The target was a NifU-family protein of the SUF iron-sulfur cluster assembly system from Lactobacillaceae, possibly a single domain of it. The site was a mostly helical surface where the start of the chain met a later stretch rich in acidic residues, and the binder was a nanobody. Nothing was measured at the bench, so every structure and outcome here was a computed prediction.

Target sequence: MGLAKLNELYKTVIIDHAQFPRHKGELADPTGEKRLKNPTCGDVIKVSVVVKDGQINDVAFDGSGCTISQASASLMTTVLIGKDVKTARKLILAFSKLISGDEIDDEDEELLGDAAIVGTVAEFPTRIKCAALAWHAMDEVLNEEGSGASD

Starting nanobody: QVQLVESGGGLVQAGASLRLSCAASGSVDSFAVSIFGWYRQAPGKQRELVAAILVSTDITNYADSVKGRFTISRDRAKNMVYLQMNSLKPEDTAVYYCNFRYRRGGKLEHSWGQGTQVTVSS

Predicted structure:
């Protein structure tokens, strides 16, 4: 009785983020954008950011896909808005480790917050790719922001 | 660490209501994916989950045997967790425990209260 009921709690959070996504849409004046497609299932996620002085001031996502990819993107925005780019990149790596079943630092897990729930529902290899799509897009856009040597 | 103290148990007649309280001390918001739960254990039976609430969102779940009769809730300002028990039945007789489930060091951990006795007479 107990484990099944706790798993339903986790699923409820995932469904909530898929049905009522946080920060889904467009940004008026983004400093970077990246669109990725999962060729296996056809999920498409676009991530838009405003990065200023090494801080992530805003994040939005858009696109279409399965419940897991949409919920993961929604959760990602709640985690990364307000973080500096270095911390955000560390958390992106921590999320990748978490959904692959690897151990992560307690501090990183705490900062991931509810996004850590995705690790409890990603049970098949194809779901791992769905869970990771938005975070990979975010990693790529942050690499482009950091590789921009324009002063 | 989170420490838990239950109160509100007692002896009541079938059909009555009781409200259990759980005072939590410590920082509950510093843990990812943490859950407050009420468990119960009747004599000769295994401890079972009755109700749970996810700390970050207040989303809840219930055992089938209590759904519609019991309500778990939180007062965040007072760091309290409640179990409102309506339409009590003799089979609800048990020791009720407050629980806080959290992650530390990559492991799932639990903090337990001491328990409070609920006895429902027929």
């Amino acid at each position: 009785m107990g484990l099944a009921k706790l798993n339903e709690l986790y699923k409820t959070v995932i469904i909530d983020h898929a049905q009522f996504p946080r920060h889904k849409g467009e940004l008026a004046d983004p400093t970077g954008e990246k669109r990725l497609k999962n060729p296996t299932c056809g999920d498409v996620i676009k991530v838009s950011v405003v990065v200023k002085d090494g801080q992530i001031n805003d994040v939005a996502f858009d696109g279409s896909g399965c419940t897991i990819s949409q919920a993961s993107a929604s959760l990602m925005t709640t985690v990364l808005i307000g973080k500096d780019v270095k911390t955000a990149r560390k958390l992106i790596l921590a999320f990748s480790k978490l959904i692959s079943g690897d151990e992560i630092d307690d501090e990183d897990e705490e900062l991931l917050g509810d996004a850590a729930i995705v690790g409890t529902v990603a049970e098949f290899p194809t779901r791992i790719k769905c869970a990771a799509l938005a975070w990979h897009a975010m990693d790529e856009v942050l690499n482009e922001e950091g590789s921009g040597a324009s002063d | 660490q989170v420490q838990l103290v239950e109160s509100g148990g007692g002896l009541v007649q079938a059909g009555a209501s009781l409200r259990l309280s759980c005072a939590a001390s410590g920082s509950v918001d510093s843990f990812a994916v943490s859950i407050f739960g009420w468990y119960r254990q009747a004599p000769g039976k295994q401890r079972e989950l009755v109700a749970a609430i996810l700390v970050s969102t207040d989303i809840t779940n219930y055992a089938d045997s209590v759904k519609g009769r019991f309500t778990i809730s939180r007062d965040r300002a007072k760091n309290m967790v409640y179990l409102q028990m309506n339409s009590l039945k003799p089979e609800d007789t048990a020791v009720y425990y407050c629980n806080f489930r959290y992650r530390r060091g990559g492991k799932l951990e639990h903090s337990w209260g001491q328990g409070t006795q609920v006895t429902v007479s027929s």

Residues were numbered sequentially along each chain, without an antibody numbering scheme. In the starting model, the binder's I35, L49, L54, I59 and R101 lay along the target's N-terminal helix, which presented L6, L9, Y10, T12 and V13. The binder's N61, Y62 and D64 made polar contacts around target K5 and E8. Binder A32, V33, S56, R103 and G105 met the later stretch, from target D106 to I117. Each step applied one or more swaps to the incumbent, the best binder up to that point, and was judged against it.

The first step combined F31Y in CDR1 with L54D in CDR2, and the predicted hold on the target was looser. The binder's F31 had only grazed target E110, whereas its L54 had packed against target V13. The variant could not be placed with confidence, leaving no new contacts to inspect. A carboxylate is a poor partner for valine and may also have been repelled by target D114 nearby, but the two swaps were not separated.

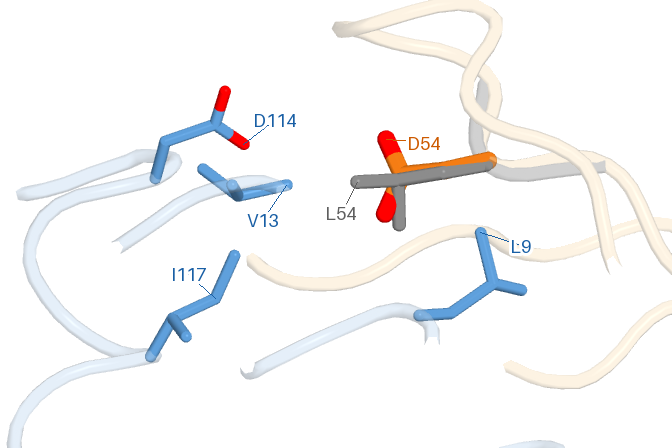
L54D laid onto the earlier design's pose, with the old side chain in gray, the new one in orange, and target L9, V13, D114 and I117 in blue. Dashes in these pictures mark polar contacts in a single prediction; only those that persist from model to model count as bonds in the text.

The R103L variant, altered in CDR3, was predicted to bind worse. The binder's arginine had both rested against target E109 and formed a salt bridge with it. Leucine can offer packing but no charge, and the model gave no reliable pose. The lost ion pair was the likely cause.

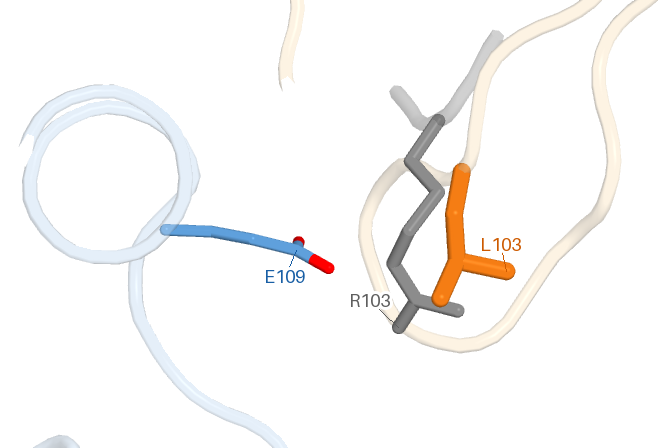
R103L laid onto the earlier design's pose, with target E109.

For the binder carrying R101K, also in CDR3, the modelled association was disfavored relative to the incumbent. The arginine had packed on target L6 and hydrogen-bonded to target Y10, while the lysine variant's placement was uncertain. Positive charge alone was evidently not enough. Lysine is shorter and lacks the flat guanidinium group, so it may have fitted less well between those residues.

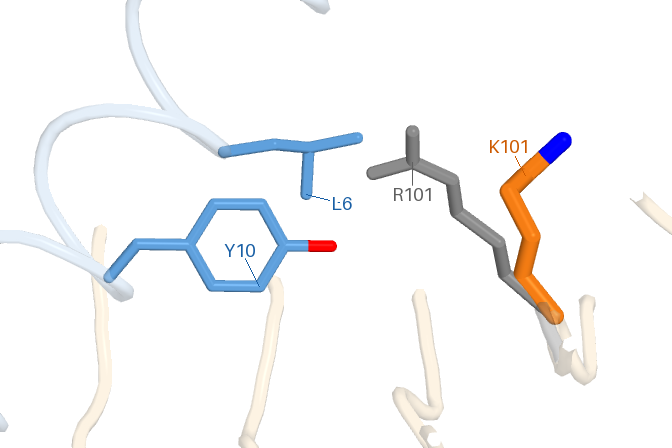
R101K laid onto the earlier design's pose, with target L6 and Y10.

With R104F in CDR3, the binder's computed grip was looser. Its R104 had made only glancing contact with target D106, yet the phenylalanine variant had no dependable pose. So small a contact explained little, though a positive charge near target D106 and E109 may have helped at a distance.

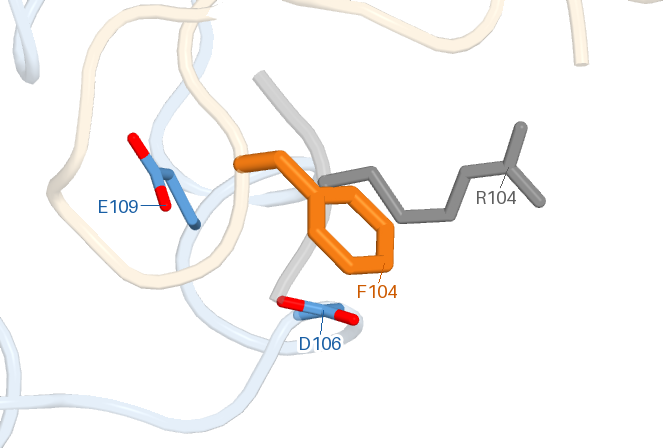
R104F, with target D106 and E109.

The L54V variant was expected to bind worse. Valine kept this CDR2 position hydrophobic, but it is shorter than leucine and branches next to the backbone. It may have been unable to reach target V13 as leucine had, although no trustworthy pose emerged to confirm that.

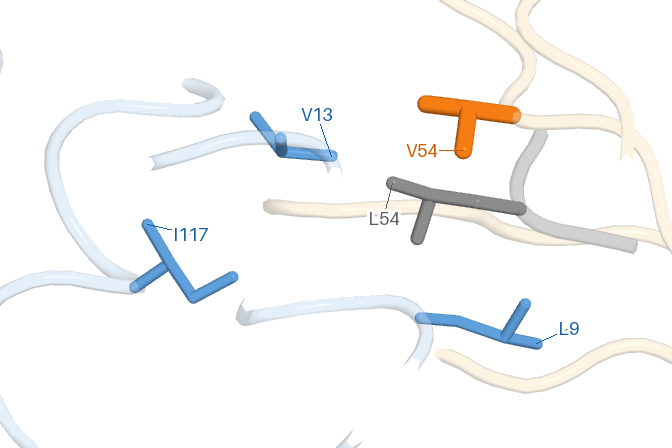
L54V, with target L9, V13 and I117.

Association was also predicted to be less favorable for the binder carrying L54W. Here a large indole ring replaced the leucine that lay on target V13, and the complex again went unresolved. With both a smaller and a larger hydrophobic residue faring worse, the position seemed to depend on shape as well as on nonpolar character.

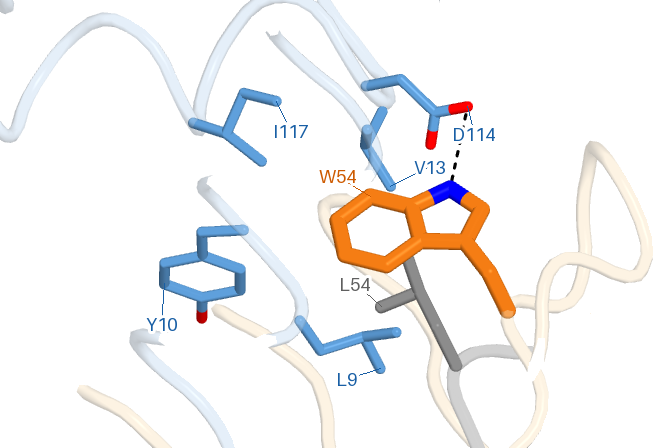
L54W, with target L9, Y10, V13, D114 and I117.

The next step brought together F31Y, R101Y and L108E. The predicted hold was tighter, and this variant became the incumbent. In the binder, Y101 packed on target L6 and hydrogen-bonded to target Y10, just as arginine had. Tyrosine, like arginine, offers a flat surface with a polar edge, which may be why it served where lysine had not. Binder Y31 had no persistent contact with the target, nor did CDR3 position 108 before or after the swap.

Elsewhere, binder I59 gained packing on target D16, and the backbone of binder G105 gained a hydrogen bond to target E109. Binder I35 lost target Y10, binder L49 lost target G2, and binder N61 lost its bond to the backbone of target K5. Although Y101 was the only new residue in steady contact, the gain could not be assigned to any single swap.

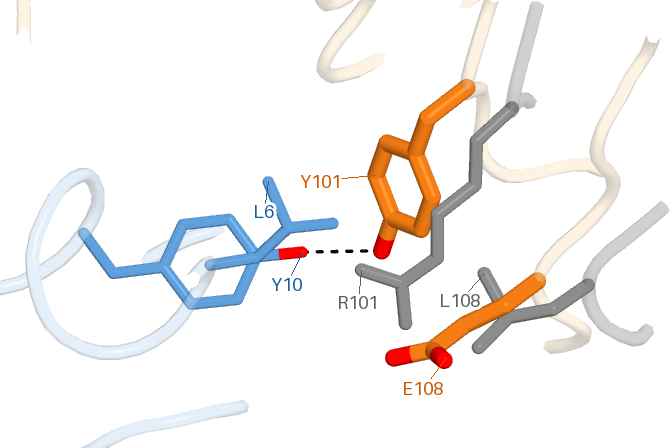
R101Y and L108E, with target L6 and Y10.

A variant with A32P in CDR1 and G105S and H110Y in CDR3 was predicted to bind much worse. Binder A32 had sat against target E109 and G113, the backbone of binder G105 had bonded to target D106 and E109, and binder H110 had packed on target L3. No credible pose remained. Proline restricts the backbone and serine lacks glycine's freedom, so either loop may have been distorted, and the larger ring at 110 could also have contributed.

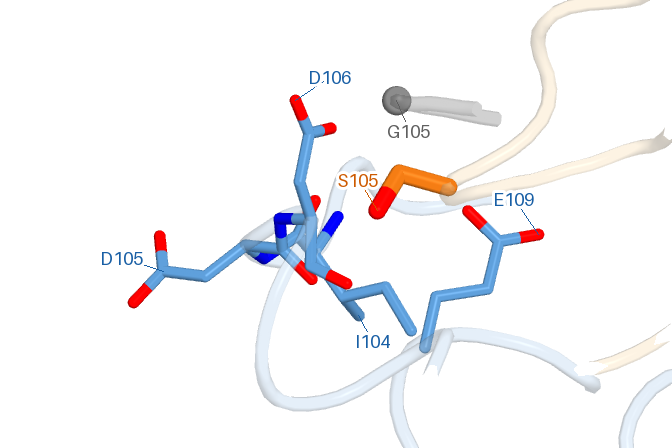
G105S laid onto the earlier design's pose, with target I104, D105, D106 and E109.

For the binder carrying T60F in CDR2 together with H110V, the computed association was weaker than the incumbent's. Binder T60 had brushed target L9 and T12, and F60 merely brushed L9, so the added ring found little to pack against. Binder V110 lost the histidine's contact with target L3. That loss offered a plausible explanation, though it was not tested alone.

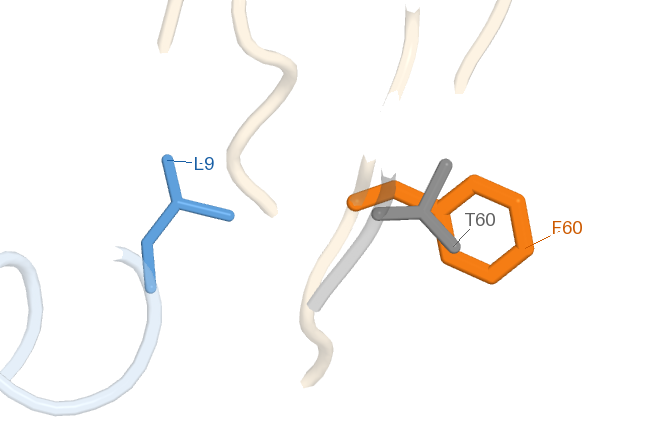
T60F, with target L9.

Pairing D29Y in CDR1 with G105E loosened the predicted hold, and the binder's position became uncertain. Binder D29 had made no lasting contact with the target. Binder G105 had used its backbone to bond to target D106 and E109, so glutamate brought both bulk and negative charge up to acidic residues. That made G105E the more likely culprit, without proving it.

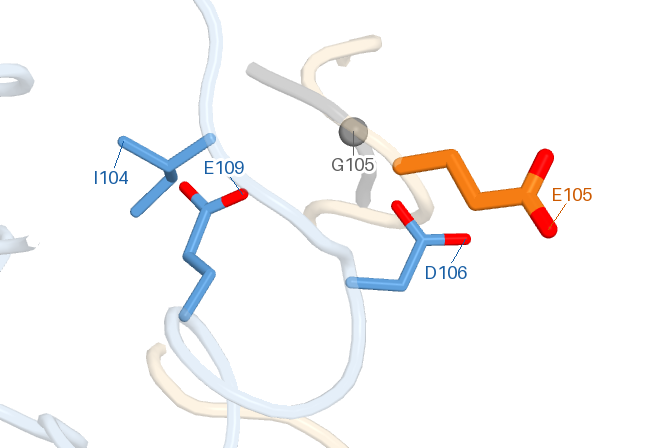
G105E laid onto the earlier design's pose, with target I104, D106 and E109.

The variant combining S30G in CDR1, L54T and Y101D was expected to bind far worse. Binder S30 had only skimmed target E110, but the other swaps removed the leucine on target V13 and the tyrosine on target L6 and Y10. Short polar side chains thus faced a largely hydrophobic patch, which probably contributed to the absence of a well-defined pose.

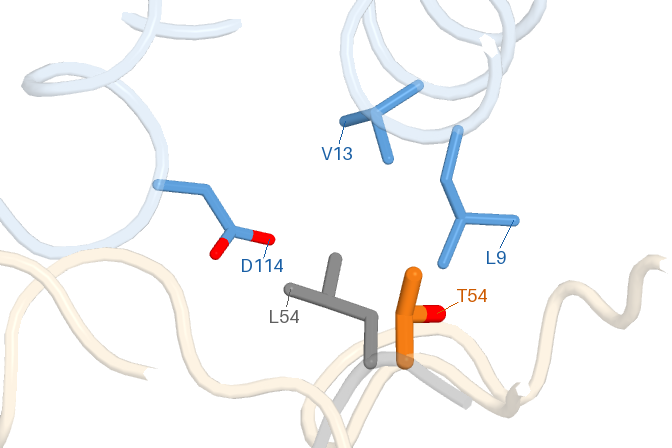
L54T, with target L9, V13 and D114.

With I59L alone in CDR2, the modelled association was favored over the incumbent, and the variant took its place. The binder's isoleucine had packed on target T12, V13 and D16, and leucine kept T12 and D16. Binder R103 gained packing on target G119, while binder Y101 lost target L6 and binder R104 lost a salt bridge with target D106. The swap itself was responsible, but these contacts did not explain why. Moving the branch point away from the backbone may have eased the fit against the helix.

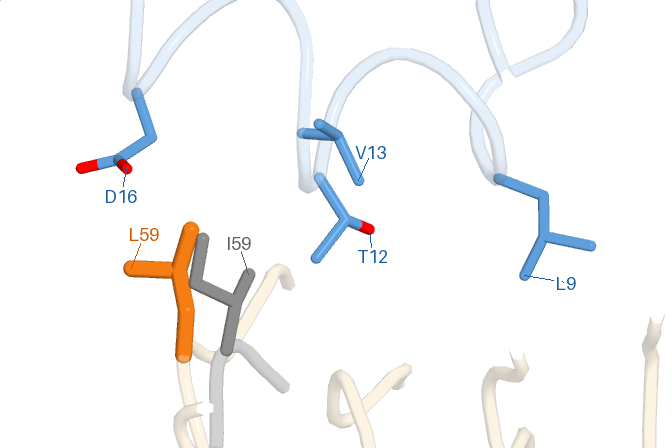
I59L, with target L9, T12, V13 and D16.

The combination of L54Y and G105H made the predicted hold much looser. In the incumbent, binder L54 had packed on target V13 and D114, and binder G105 had kept its backbone bonds to target D106 and E109. The variant gave no reliable pose. Each swap introduced a ring where space may have been limited, and the result at 54 agreed with the earlier tryptophan.

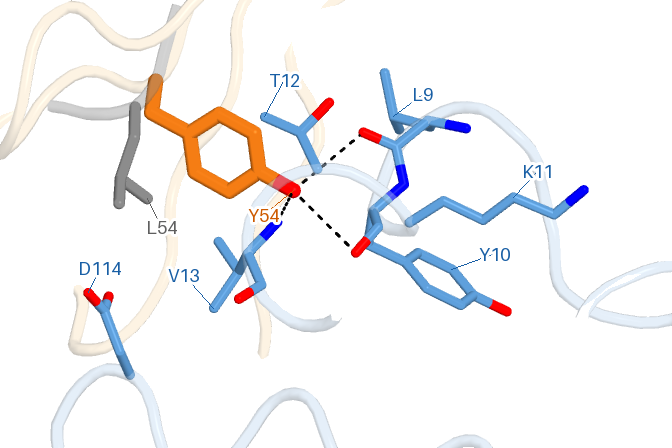
L54Y, with target L9, Y10, V13 and D114.

A variant bearing A52W and L59H in CDR2 and G106H in CDR3 was computed to bind far worse. Binder A52 had lightly touched target L9 and T12, binder L59 had packed on target T12 and D16, and the backbone of binder G106 had bonded to target E109. The complex could not be modelled with confidence. Large rings at two small positions may have caused crowding, and histidine made 59 more polar, but their shares were unknown.

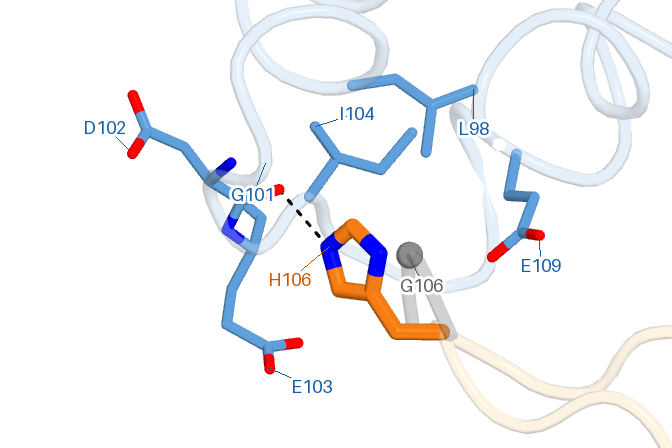
G106H, with target L98, E103, I104 and E109.

For the binder carrying L59I and Y101Q, association was predicted to be disfavored. The pose shifted, and binder I59 touched target D16 but no longer T12. Binder Y101 had by then been packing on target L9, Y10 and I117, of which glutamine kept only L9. Binder L49 also lost target L9, and binder N61 lost target T12. Reversing a helpful swap and giving up the aromatic surface probably both played a part.

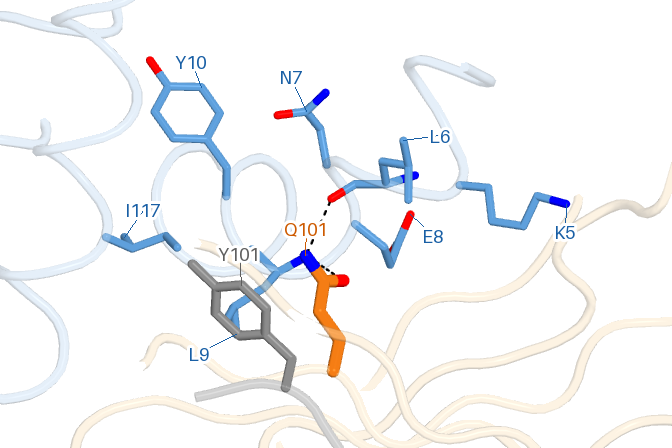
Y101Q, with target L6, L9, Y10 and I117.

With S30G, L54I and the CDR2 swap N61H, the computed grip was far looser. Binder S30 had been at the fringe near target E110, binder L54 had lain on target V13 and D114, and binder N61 had packed on target T12. No convincing pose was found. Isoleucine branches at the same point as valine and may have shared its poor fit, but the accompanying swaps prevented a firm conclusion.

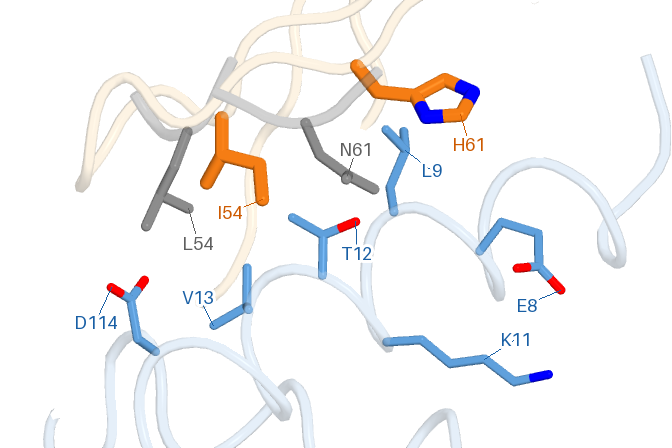
L54I and N61H, with target E8, L9, T12, V13 and D114.

The variant with V33A in CDR1 and L59F was predicted to bind better and became the incumbent. Binder V33 had packed on target D114, A116 and I117. In a shifted pose, A33 kept I117, packed on target Y10 and bonded to it through the backbone. Binder F59 covered target V13 as well as T12 and D16. Binder I35 gained target L6 and Y10, binder L49 exchanged target E8 and L9 for G2, and binder L54 left target V13. The smaller residue may have let CDR1 approach Y10 while the ring spread along the helix, but neither swap was tested alone.

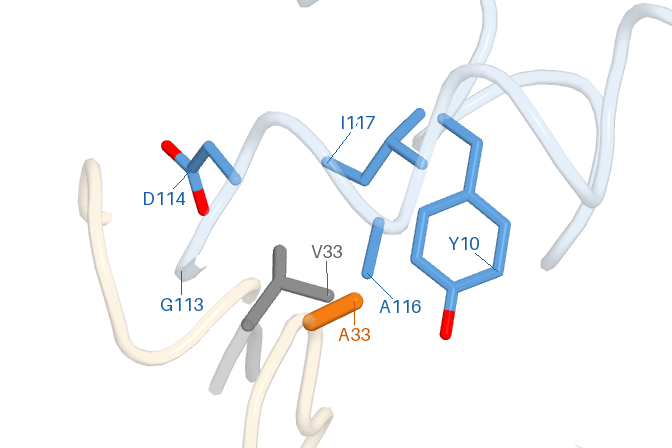
V33A, with target Y10, G113, D114, A116 and I117.

That design was the best overall. It carried F31Y, V33A, I59F, R101Y and L108E, had a confidently modelled interface, and was predicted to bind far better than the starting nanobody.

Final nanobody: QVQLVESGGGLVQAGASLRLSCAASGSVDSYAASIFGWYRQAPGKQRELVAAILVSTDFTNYADSVKGRFTISRDRAKNMVYLQMNSLKPEDTAVYYCNFYYRRGGKEEHSWGQGTQVTVSS

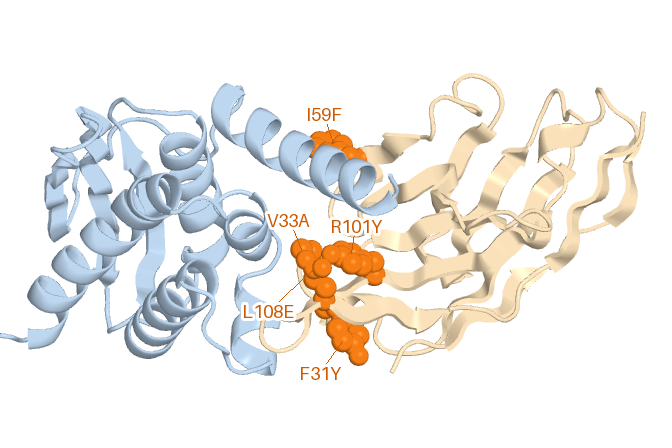
The final complex, with the target in pale blue, the binder in pale orange and the side chains that differ from the start as orange spheres.

The predictions favored close nonpolar packing along the target's N-terminal helix. Binder I35, L49, L54 and Y101 together covered target L6, L9 and Y10, and binder F59 covered target T12, V13 and D16. Position 54 did best with leucine, which ended up on target L9 and Y10. Position 101 suited a flat side chain with a polar edge, and 59 suited leucine or, alongside a small alanine at 33, phenylalanine.

Around that core, the favored design used binder N61, Y62 and D64 for polar contacts with target K5 and E8, and binder S56 for a hydrogen bond to target D114. Its CDR3 was basic, with R103, R104 and K107 pairing with target E109, D106 and E103 respectively, and with glycines at 105 and 106 making backbone bonds. The predictions argued against hydrophobic replacements for the arginines at 103 and 104, lysine at 101, and any tested substitute for L54. Less certainly, since these swaps came only in combinations, they discouraged short polar residues at 101, proline at 32, bulk at 52, and side chains on the two CDR3 glycines.